# Reviewing a nanobody against a cyanobacterial DUF3303 protein

An aspartate on a β-strand marks the site on this target, a DUF3303 domain-containing protein from Cyanobacteriota. The starting nanobody gathers its CDR2 loop around that acid, beside a patch of phenylalanines. Every structure and binding outcome described here comes from computational prediction, and none has been measured.

Target sequence, possibly a single domain of the protein: MTFYELIWRGEGCGDAADLEEALAFFQELKPKTMDWQAVCADPQYSPTIRRYTSFEAFLDNEDEVETIHPSADLLQRFAPEGPDA

Starting nanobody: DVQLVESGGGLVQAGGSLRLSCAASGFPIRSYITYWGRQAPGKGREWVSGISGRLGMIAYASSVKGRFTISRDNAKNTLYLQMNNLKPEDTALYYCARILGRSGPELLDYWGQGTQVTVSS

Modelled complex:
Amino acid sequence: MTFYELIWRGEGCGDAADLEEALAFFQELKPKTMDWQAVCADPQYSPTIRRYTSFEAFLDNEDEVETIHPSADLLQRFAPEGPDA
Amino acid sequence: DVQLVESGGGLVQAGGSLRLSCAASGFPIRSYITYWGRQAPGKGREWVSGISGRLGMIAYASSVKGRFTISRDNAKNTLYLQMNNLKPEDTALYYCARILGRSGPELLDYWGQGTQVTVSS
Repeated sequence: MTFYELIWRGEGCGDAADLEEALAFFQELKPKTMDWQAVCADPQYSPTIRRYTSFEAFLDNEDEVETIHPSADLLQRFAPEGPDA
Repeated sequence: DVQLVESGGGLVQAGGSLRLSCAASGFPIRSYITYWGRQAPGKGREWVSGISGRLGMIAYASSVKGRFTISRDNAKNTLYLQMNNLKPEDTALYYCARILGRSGPELLDYWGQGTQVTVSS
């Protein structure tokens, strides 16, 4: 089963079963004073998703099969419903 | 401060059972990837069973599948390993660990002192 490691500010911060869930998770971490364009332009945040073939592969320290640096556009698309939406 | 304290190890005869506990503090166990590892004399460290963060995905090393069960109690911030049908080759120092992530090809983790499990034949 595919495993997604989520990275925020250079640290592992969570996991996801698919890309959509990964993108939604970052919404909980975004500073409310910044939009996604500002976050993605600032290297201190660097939201990053690493995909592995399985959780076992991750634990076996196998290389990730894909690294995804989501765009601000993509992250905004998965923003949760909010009071201003 | 992050702290992981393992307990529940001991001496047990082959075929027996033990339940290990890992009390975590300084971070919420439900949000981080954690795992049980072990190190036998003359061998390197190996993972035994892991549980992911919020999704709770569970993995077992092939050598322990069907015999070991990982679980956690998020309210007690504690990770568990139920070990059944123990074999002499399960003898090792067992430790729990929190994965900090990866820095390039290197896995970064933080691990506790461990608890000794000795299985006599």

Numbering is sequential along each chain, with no antibody scheme, and all mutations are in the binder.

At the start, binder Ser52, Gly53 and Arg54 hydrogen-bond to the aspartate, target Asp15. Binder Ile33 covers target Phe3, Phe55 and Phe58, while framework Trp47 lies against target Glu56, Leu59 and Asp60. From CDR3, Arg102 reaches target Arg50, Tyr52, Phe58 and Asn61. This design is the first running best.

## Candidate 1: Leu55Phe, Arg102Tyr, Pro105Gly

Leu55Phe in CDR2, with Arg102Tyr and Pro105Gly in CDR3, leaves predicted affinity about the same, and the mutations are set aside. The new phenylalanine keeps target Ala16 and trades Ala17 for Asp15 and Glu21. The tyrosine rests on target Arg50 without the arginine's hydrogen bonds, and the glycine loses a faint contact with target Asn61. Either gains offset losses, or those hydrogen bonds contribute less than their appearance suggests.

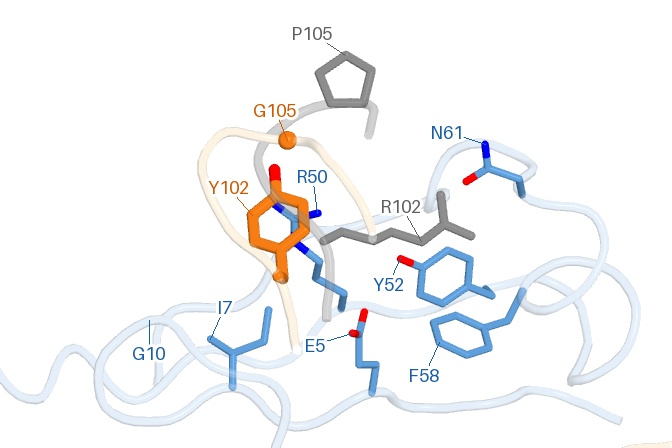
Arg102Tyr and Pro105Gly near target Arg50, Tyr52, Phe58 and Asn61, with old side chains gray, new ones orange and target residues blue. Here and below, any dashes link polar atoms that lie close in one sampled model; the text counts only contacts that most of the models share.

## Candidate 2: Arg54Asn, Glu106Arg

With Arg54Asn and Glu106Arg, the design scores level with the start, which remains the running best. In CDR2, Arg54 gives up a salt bridge to target Glu28 and contact with target Phe25. The shorter asparagine settles against target Asp15 and hydrogen-bonds to its backbone, possibly an even exchange. In CDR3, Arg106 only grazes target Asn61, where the glutamate had no lasting contact.

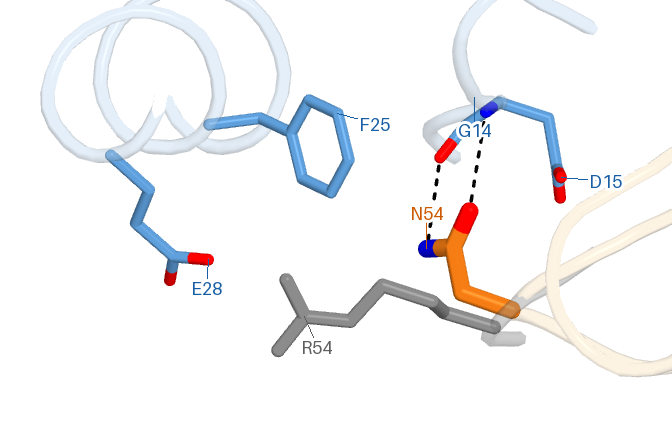
Arg54Asn beside target Asp15, Phe25 and Glu28.

## Candidate 3: Tyr32Ile, Ser52Tyr, Gly101Val

The combination of Tyr32Ile, Ser52Tyr and Gly101Val is predicted to weaken binding and is dropped. The complex cannot be modelled reliably, so only the old contacts offer clues. Binder Tyr32 and Gly101 merely brush the target, whereas Ser52 fits against target Phe3 and Phe55 and hydrogen-bonds to Asp15. A tyrosine ring may be too large for that space, although the other mutations could share the blame.

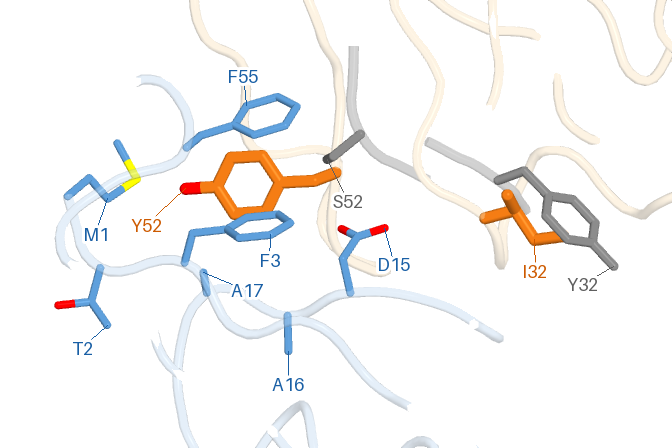
Ser52Tyr and Tyr32Ile with target Phe3, Asp15 and Phe55.

## Candidate 4: Gly53Arg, Ser103Leu

Gly53Arg and Ser103Leu make little difference in silico and are not kept. Arg53 in CDR2 retains the glycine's backbone hydrogen bond to target Asp15 and spreads over target Gly14, Asp15 and Phe25, but forms no salt bridge. Its neighbour Arg54 loses its own backbone bond to the aspartate, which may cancel any gain. At CDR3 position 103, neither serine nor leucine holds on to the target.

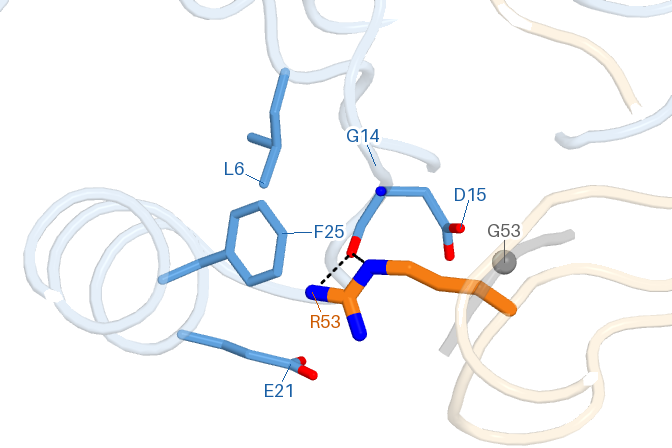
Gly53Arg near target Gly14, Asp15 and Phe25.

## Candidate 5: Ile58Thr, Ser103Thr

Predicted affinity holds steady with Ile58Thr and Ser103Thr, so the running best is unchanged. Binder Ile58 skims target Phe55, and the threonine adds only a light touch on target Glu56. Binder position 103 stays unengaged. Both sit at the margins of this interface, which probably explains the indifference.

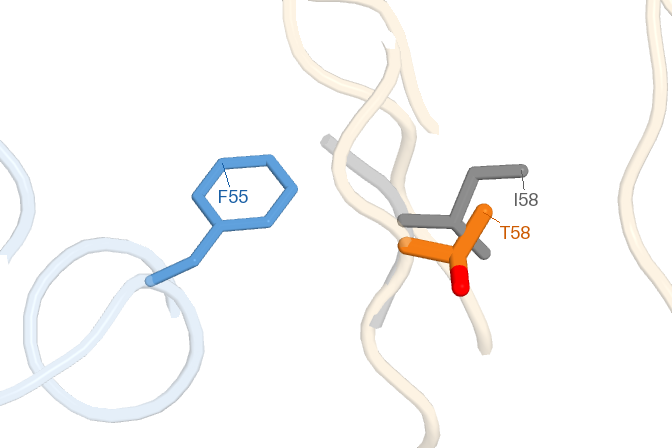
Ile58Thr next to target Phe55.

## Candidate 6: Ile51Asp, Ser52Lys, Ile99Met

Carrying Ile51Asp, Ser52Lys and Ile99Met, this candidate scores far below the running best and is discarded. No dependable binding mode emerges. Lysine might seem a good partner for target Asp15, but it must fit where a small serine meets target Phe3 and Phe55. Binder Ile51 hardly reaches the target and usually faces a nanobody's core, so a charge there could unsettle CDR2. Binder Ile99 had been resting on target Phe58, and its replacement is another possible cause.

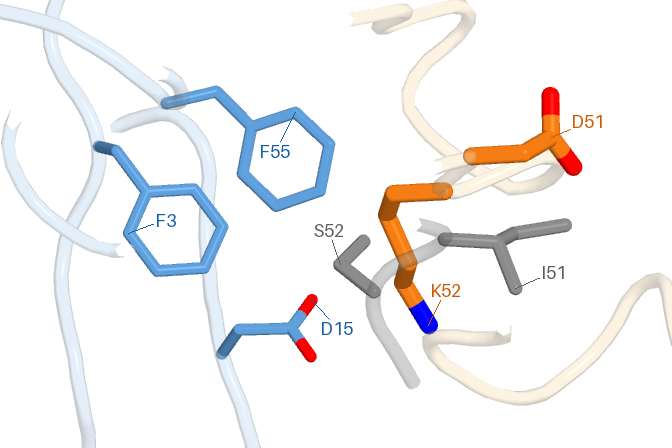
Ser52Lys and Ile51Asp with target Phe3, Asp15 and Phe55.

## Candidate 7: Ile58Leu, Arg102His, Pro105Gly

Ile58Leu, Arg102His and Pro105Gly together are expected neither to help nor to hurt, and are left behind. The histidine reproduces much of the arginine's role, lying against target Tyr52, Phe58 and Asn61 and keeping the backbone bond to target Arg50. It adds a hydrogen bond to target Tyr52, and the backbone of binder Gly105 bonds to target Asn61. Binder Leu58 remains peripheral. The extra polar contacts may bring little because they replace similar bonds to water.

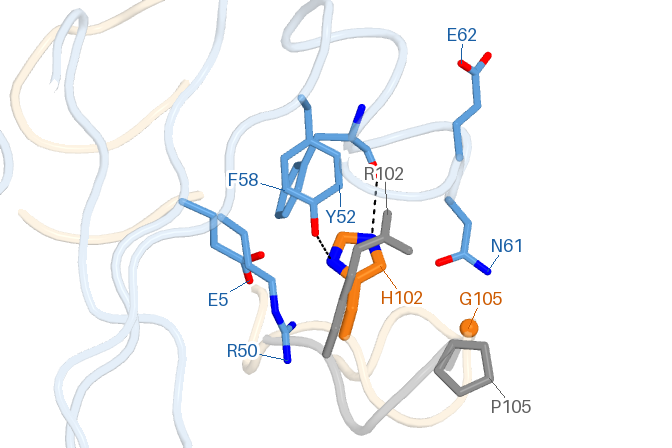
Arg102His and Pro105Gly among target Arg50, Tyr52, Phe58 and Asn61.

## Candidate 8: Gly53Arg, Glu106Arg

Pairing Gly53Arg with Glu106Arg is predicted to strengthen binding, and both enter the new running best. Where glycine offered only a backbone bond, Arg53 now adds a salt bridge to target Asp15. It also runs along the target strand from Cys13 to Asp15 and hydrogen-bonds to the backbone at Gly12 and Gly14. Glycines leave a strand's backbone accessible, which suits a long hydrogen-bond donor. Binder Arg106 just reaches target Asn61, while the backbone of binder Leu107 gains a bond to it.

The contacts point toward Arg53, but each mutation has already appeared in a neutral candidate, so the gain belongs to the pair.

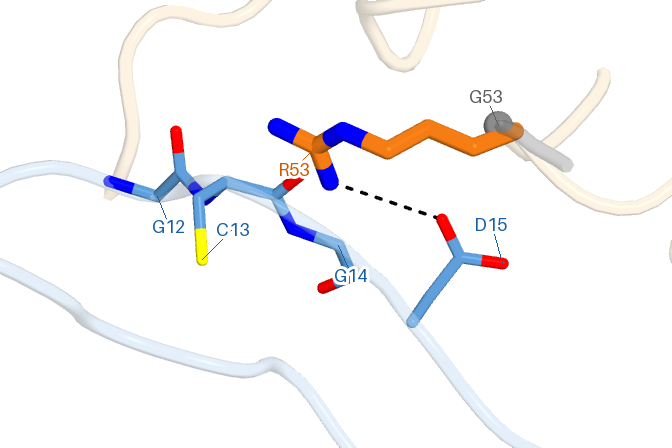
Gly53Arg along target Gly12, Cys13, Gly14 and Asp15.

## Candidate 9: Arg53Ala, Met57Glu, Arg102Leu

Predicted affinity falls with Arg53Ala, Met57Glu and Arg102Leu, and none is adopted. Alanine keeps the backbone bond to target Asp15 but loses the salt bridge and the other strand contacts. Binder position 57 exchanges target Met1, Phe3 and Ala17 for Phe55. Leu102 meets only target Gly10, abandoning the arginine's network, and other CDR3 backbone bonds to target Asn61 disappear. With losses in both loops, no single cause can be assigned.

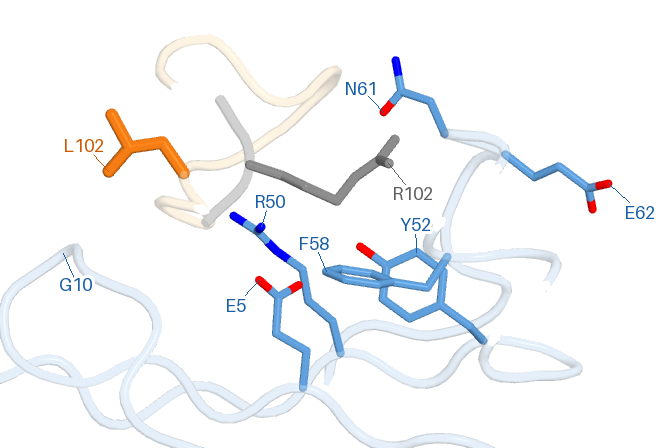
Arg102Leu with target Gly10, Arg50, Tyr52, Phe58 and Asn61.

## Candidate 10: Ser52Phe, Arg102Tyr

The design with Ser52Phe and Arg102Tyr badly underperforms in silico and is rejected. Its position on the target is too uncertain to read new contacts. Phenylalanine cannot supply the serine's hydrogen bond to target Asp15 and needs much more room beside target Phe55. Since Arg102Tyr is tolerated in candidate 1, albeit in different company, crowding at binder position 52 is the likelier explanation.

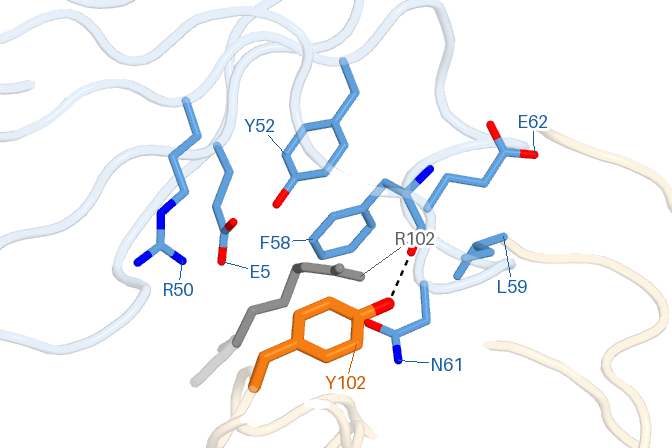
Arg102Tyr near target Arg50, Tyr52, Phe58 and Asn61.

## Candidate 11: Arg54Asn, Gly101Ser

Arg54Asn with Gly101Ser scores above the running best and replaces it. Asn54 trades the arginine's salt bridge, here with target Glu21, for close contact with target Asp15 and a bond to its backbone. In CDR3, Gly101 had scarcely met target Glu5. Serine hydrogen-bonds to that acid and pairs backbone to backbone with target Gly12.

Binder Arg53 also gains a salt bridge to target Glu5, while Arg102 lets go of target Tyr52. Arg54Asn is part of a neutral pair in candidate 2, so the benefit may come from the serine or from cooperation with Arg53.

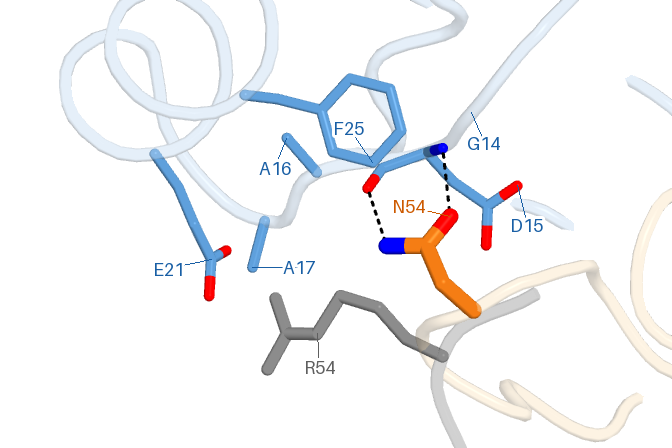
Arg54Asn beside target Asp15, Glu21 and Phe25.

## Candidate 12: Ser52Gly, Leu55Lys, Ser103Arg

Together, Ser52Gly, Leu55Lys and Ser103Arg are expected to hurt, and the running best stands. Glycine loses the serine's hydrogen bond to target Asp15 and its snug fit against target Phe3 and Phe55. Lysine finds no stable partner where leucine covered target Asp15, Ala16 and Ala17. Binder Arg53 also loses its salt bridge to target Glu5, suggesting a general loosening of CDR2. Arg103 simply preserves the backbone pairing that serine makes with target Gly10 in the running best.

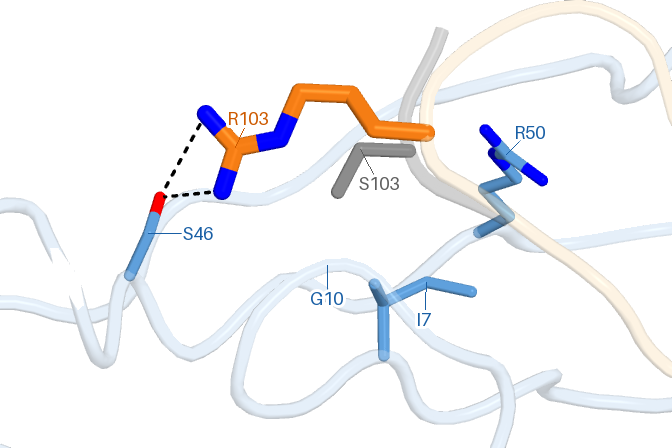
Ser103Arg near target Ile7, Gly10, Ser46 and Arg50.

## Candidate 13: Arg53Ala, Asn54Arg

Arg53Ala and Asn54Arg lower predicted affinity and are not carried forward. Alanine forfeits the salt bridges to target Glu5 and Asp15, keeping only a backbone bond to the latter. The restored Arg54 reaches toward target Phe25 and Glu28 instead. The loop's net charge is unchanged, so the placement of the arginine appears to matter more than its mere presence.

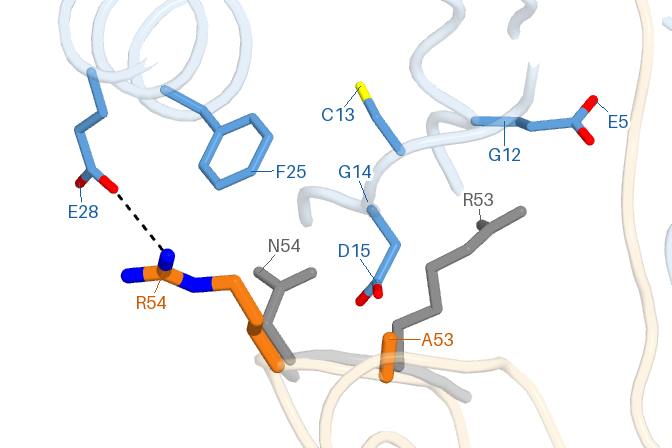
Arg53Ala and Asn54Arg with target Glu5, Asp15, Phe25 and Glu28.

## Candidate 14: Met57Glu, Arg102Leu, Ser103Leu

With Met57Glu, Arg102Leu and Ser103Leu, the design outperforms the running best in silico, and all three are kept. Leu103 retains the backbone pairing with target Gly10, adds a backbone bond to target Arg50 and nestles against target Ile7 and Thr48, whose nonpolar groups suit a leucine. Arg102 had been holding target Arg50 only through its backbone, which leucine does too. Glu57 stays against target Met1 and Phe55 but leaves Phe3, which binder Leu55 picks up.

Leu103 is a plausible source of the gain, though it is not tested alone. It makes no lasting contact in candidate 4, and the other two mutations belong to the losing candidate 9. The surrounding loops therefore seem to decide what these side chains can do.

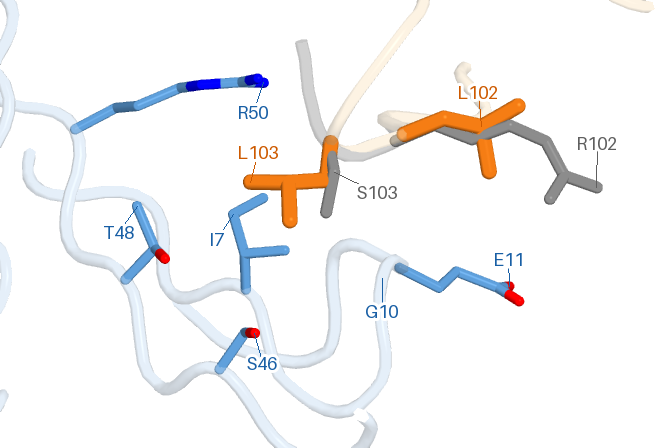
Ser103Leu and Arg102Leu near target Ile7, Gly10, Thr48 and Arg50.

## Candidate 15: Ser52Lys, Ser101Asn, Leu107Asn

Predicted affinity drops sharply with Ser52Lys, Ser101Asn and Leu107Asn, which are discarded. There is no trustworthy model of the complex. Lysine may again crowd the space beside target Asp15. Asn101 could disturb the serine's bonds to target Glu5 and Gly12, and Asn107 puts a polar amide where leucine covered target Phe58.

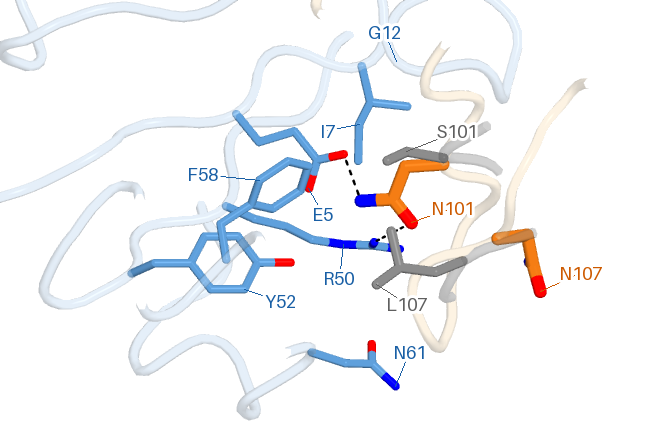
Ser101Asn and Leu107Asn with target Glu5, Gly12 and Phe58.

## Candidate 16: Arg53Ala, Asn54Arg

Applied to the current running best, Arg53Ala and Asn54Arg are predicted to weaken binding greatly and are again rejected. Alanine removes the salt bridges to target Glu5 and Asp15 and the side-chain contacts along the strand from Gly12. Arg54 bridges to target Glu28 but lacks the asparagine's bond to the Asp15 backbone. Binder Leu55 also slips off target Phe3. The penalty exceeds that in candidate 13, perhaps because more of the interface now depends on this arrangement of CDR2.

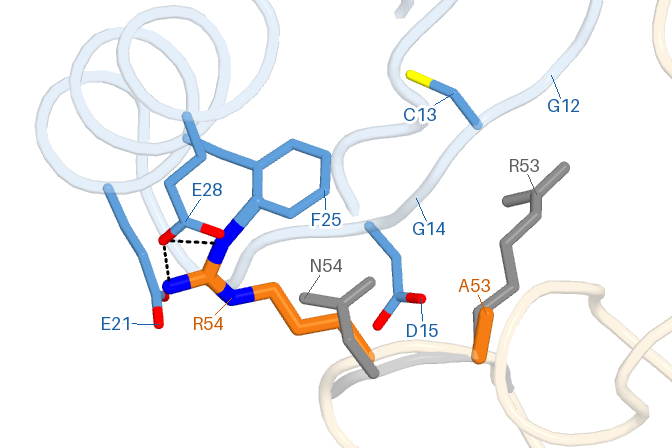
Arg53Ala and Asn54Arg beside target Gly12 through Asp15, Phe25 and Glu28.

## Candidate 17: Tyr32Trp, Leu107Gly

Tyr32Trp with Leu107Gly scores far below the running best and is not kept. Neither new residue stays in contact with the target. In CDR1, tryptophan loses the tyrosine's hydrogen bond to target Glu11, and binder Leu100 leaves that residue too. In CDR3, glycine removes the leucine's contact with target Phe58 and may make the loop more flexible. Either mutation could account for the fall.

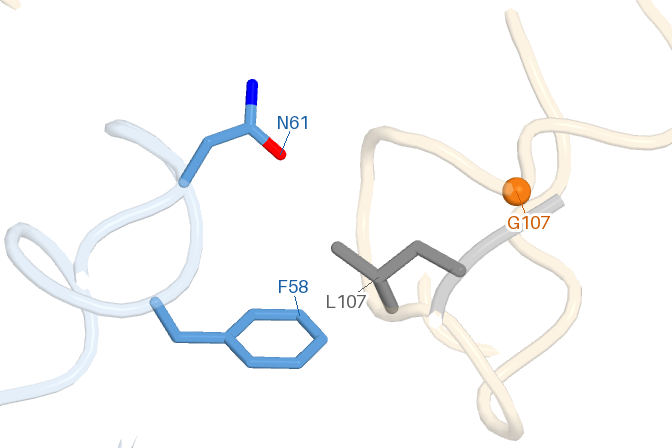
Leu107Gly next to target Phe58 and Asn61.

## The accumulated mutations

The best design is candidate 14, which scores far above the start and has a confidently predicted interface. It carries Gly53Arg, Arg54Asn, Met57Glu, Gly101Ser, Arg102Leu, Ser103Leu and Glu106Arg.

Its sequence: DVQLVESGGGLVQAGGSLRLSCAASGFPIRSYITYWGRQAPGKGREWVSGISRNLGEIAYASSVKGRFTISRDNAKNTLYLQMNNLKPEDTALYYCARILSLLGPRLLDYWGQGTQVTVSS

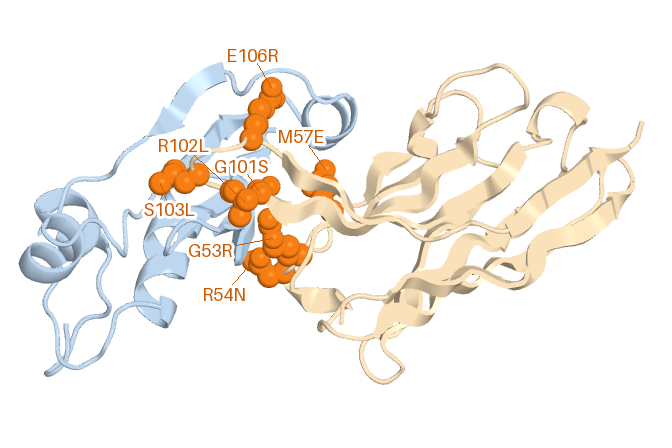
The whole final complex, with the target pale blue, the binder pale orange and side chains that differ from the start as orange spheres.

## What this target wants from a binder

The predictions favor a binder that engages target Glu5 and the stretch from Gly10 to Asp15 while covering the phenylalanine patch. Because mutations come in groups, the preferences at single positions are inferences.

In CDR2, they favor a small hydrogen-bonding serine at 52, an arginine at 53 that reaches target Glu5 and Asp15, an asparagine at 54 for the target backbone, and a nonpolar side chain at 55. In CDR3, they favor a small polar residue at 101 and a leucine at 103 against target Ile7 and Thr48. Position 102 is more permissive and ends up contributing through its backbone, while Arg106 finishes in a salt bridge with target Glu64.

The modelled interface also keeps binder Ile33, Ile99 and Leu107 on target Phe58, binder Trp47 on target Leu59 and Asp60, and binder Tyr32 bonded to target Glu11. Ile33 and Trp47 are never varied, so their importance is untested.

The predictions argue most consistently against bulk at binder position 52, since every candidate with tyrosine, phenylalanine or lysine there lacks a reliable complex. They also disfavor shortening Arg53, moving its charge to position 54, and giving up the nonpolar cover over target Phe58.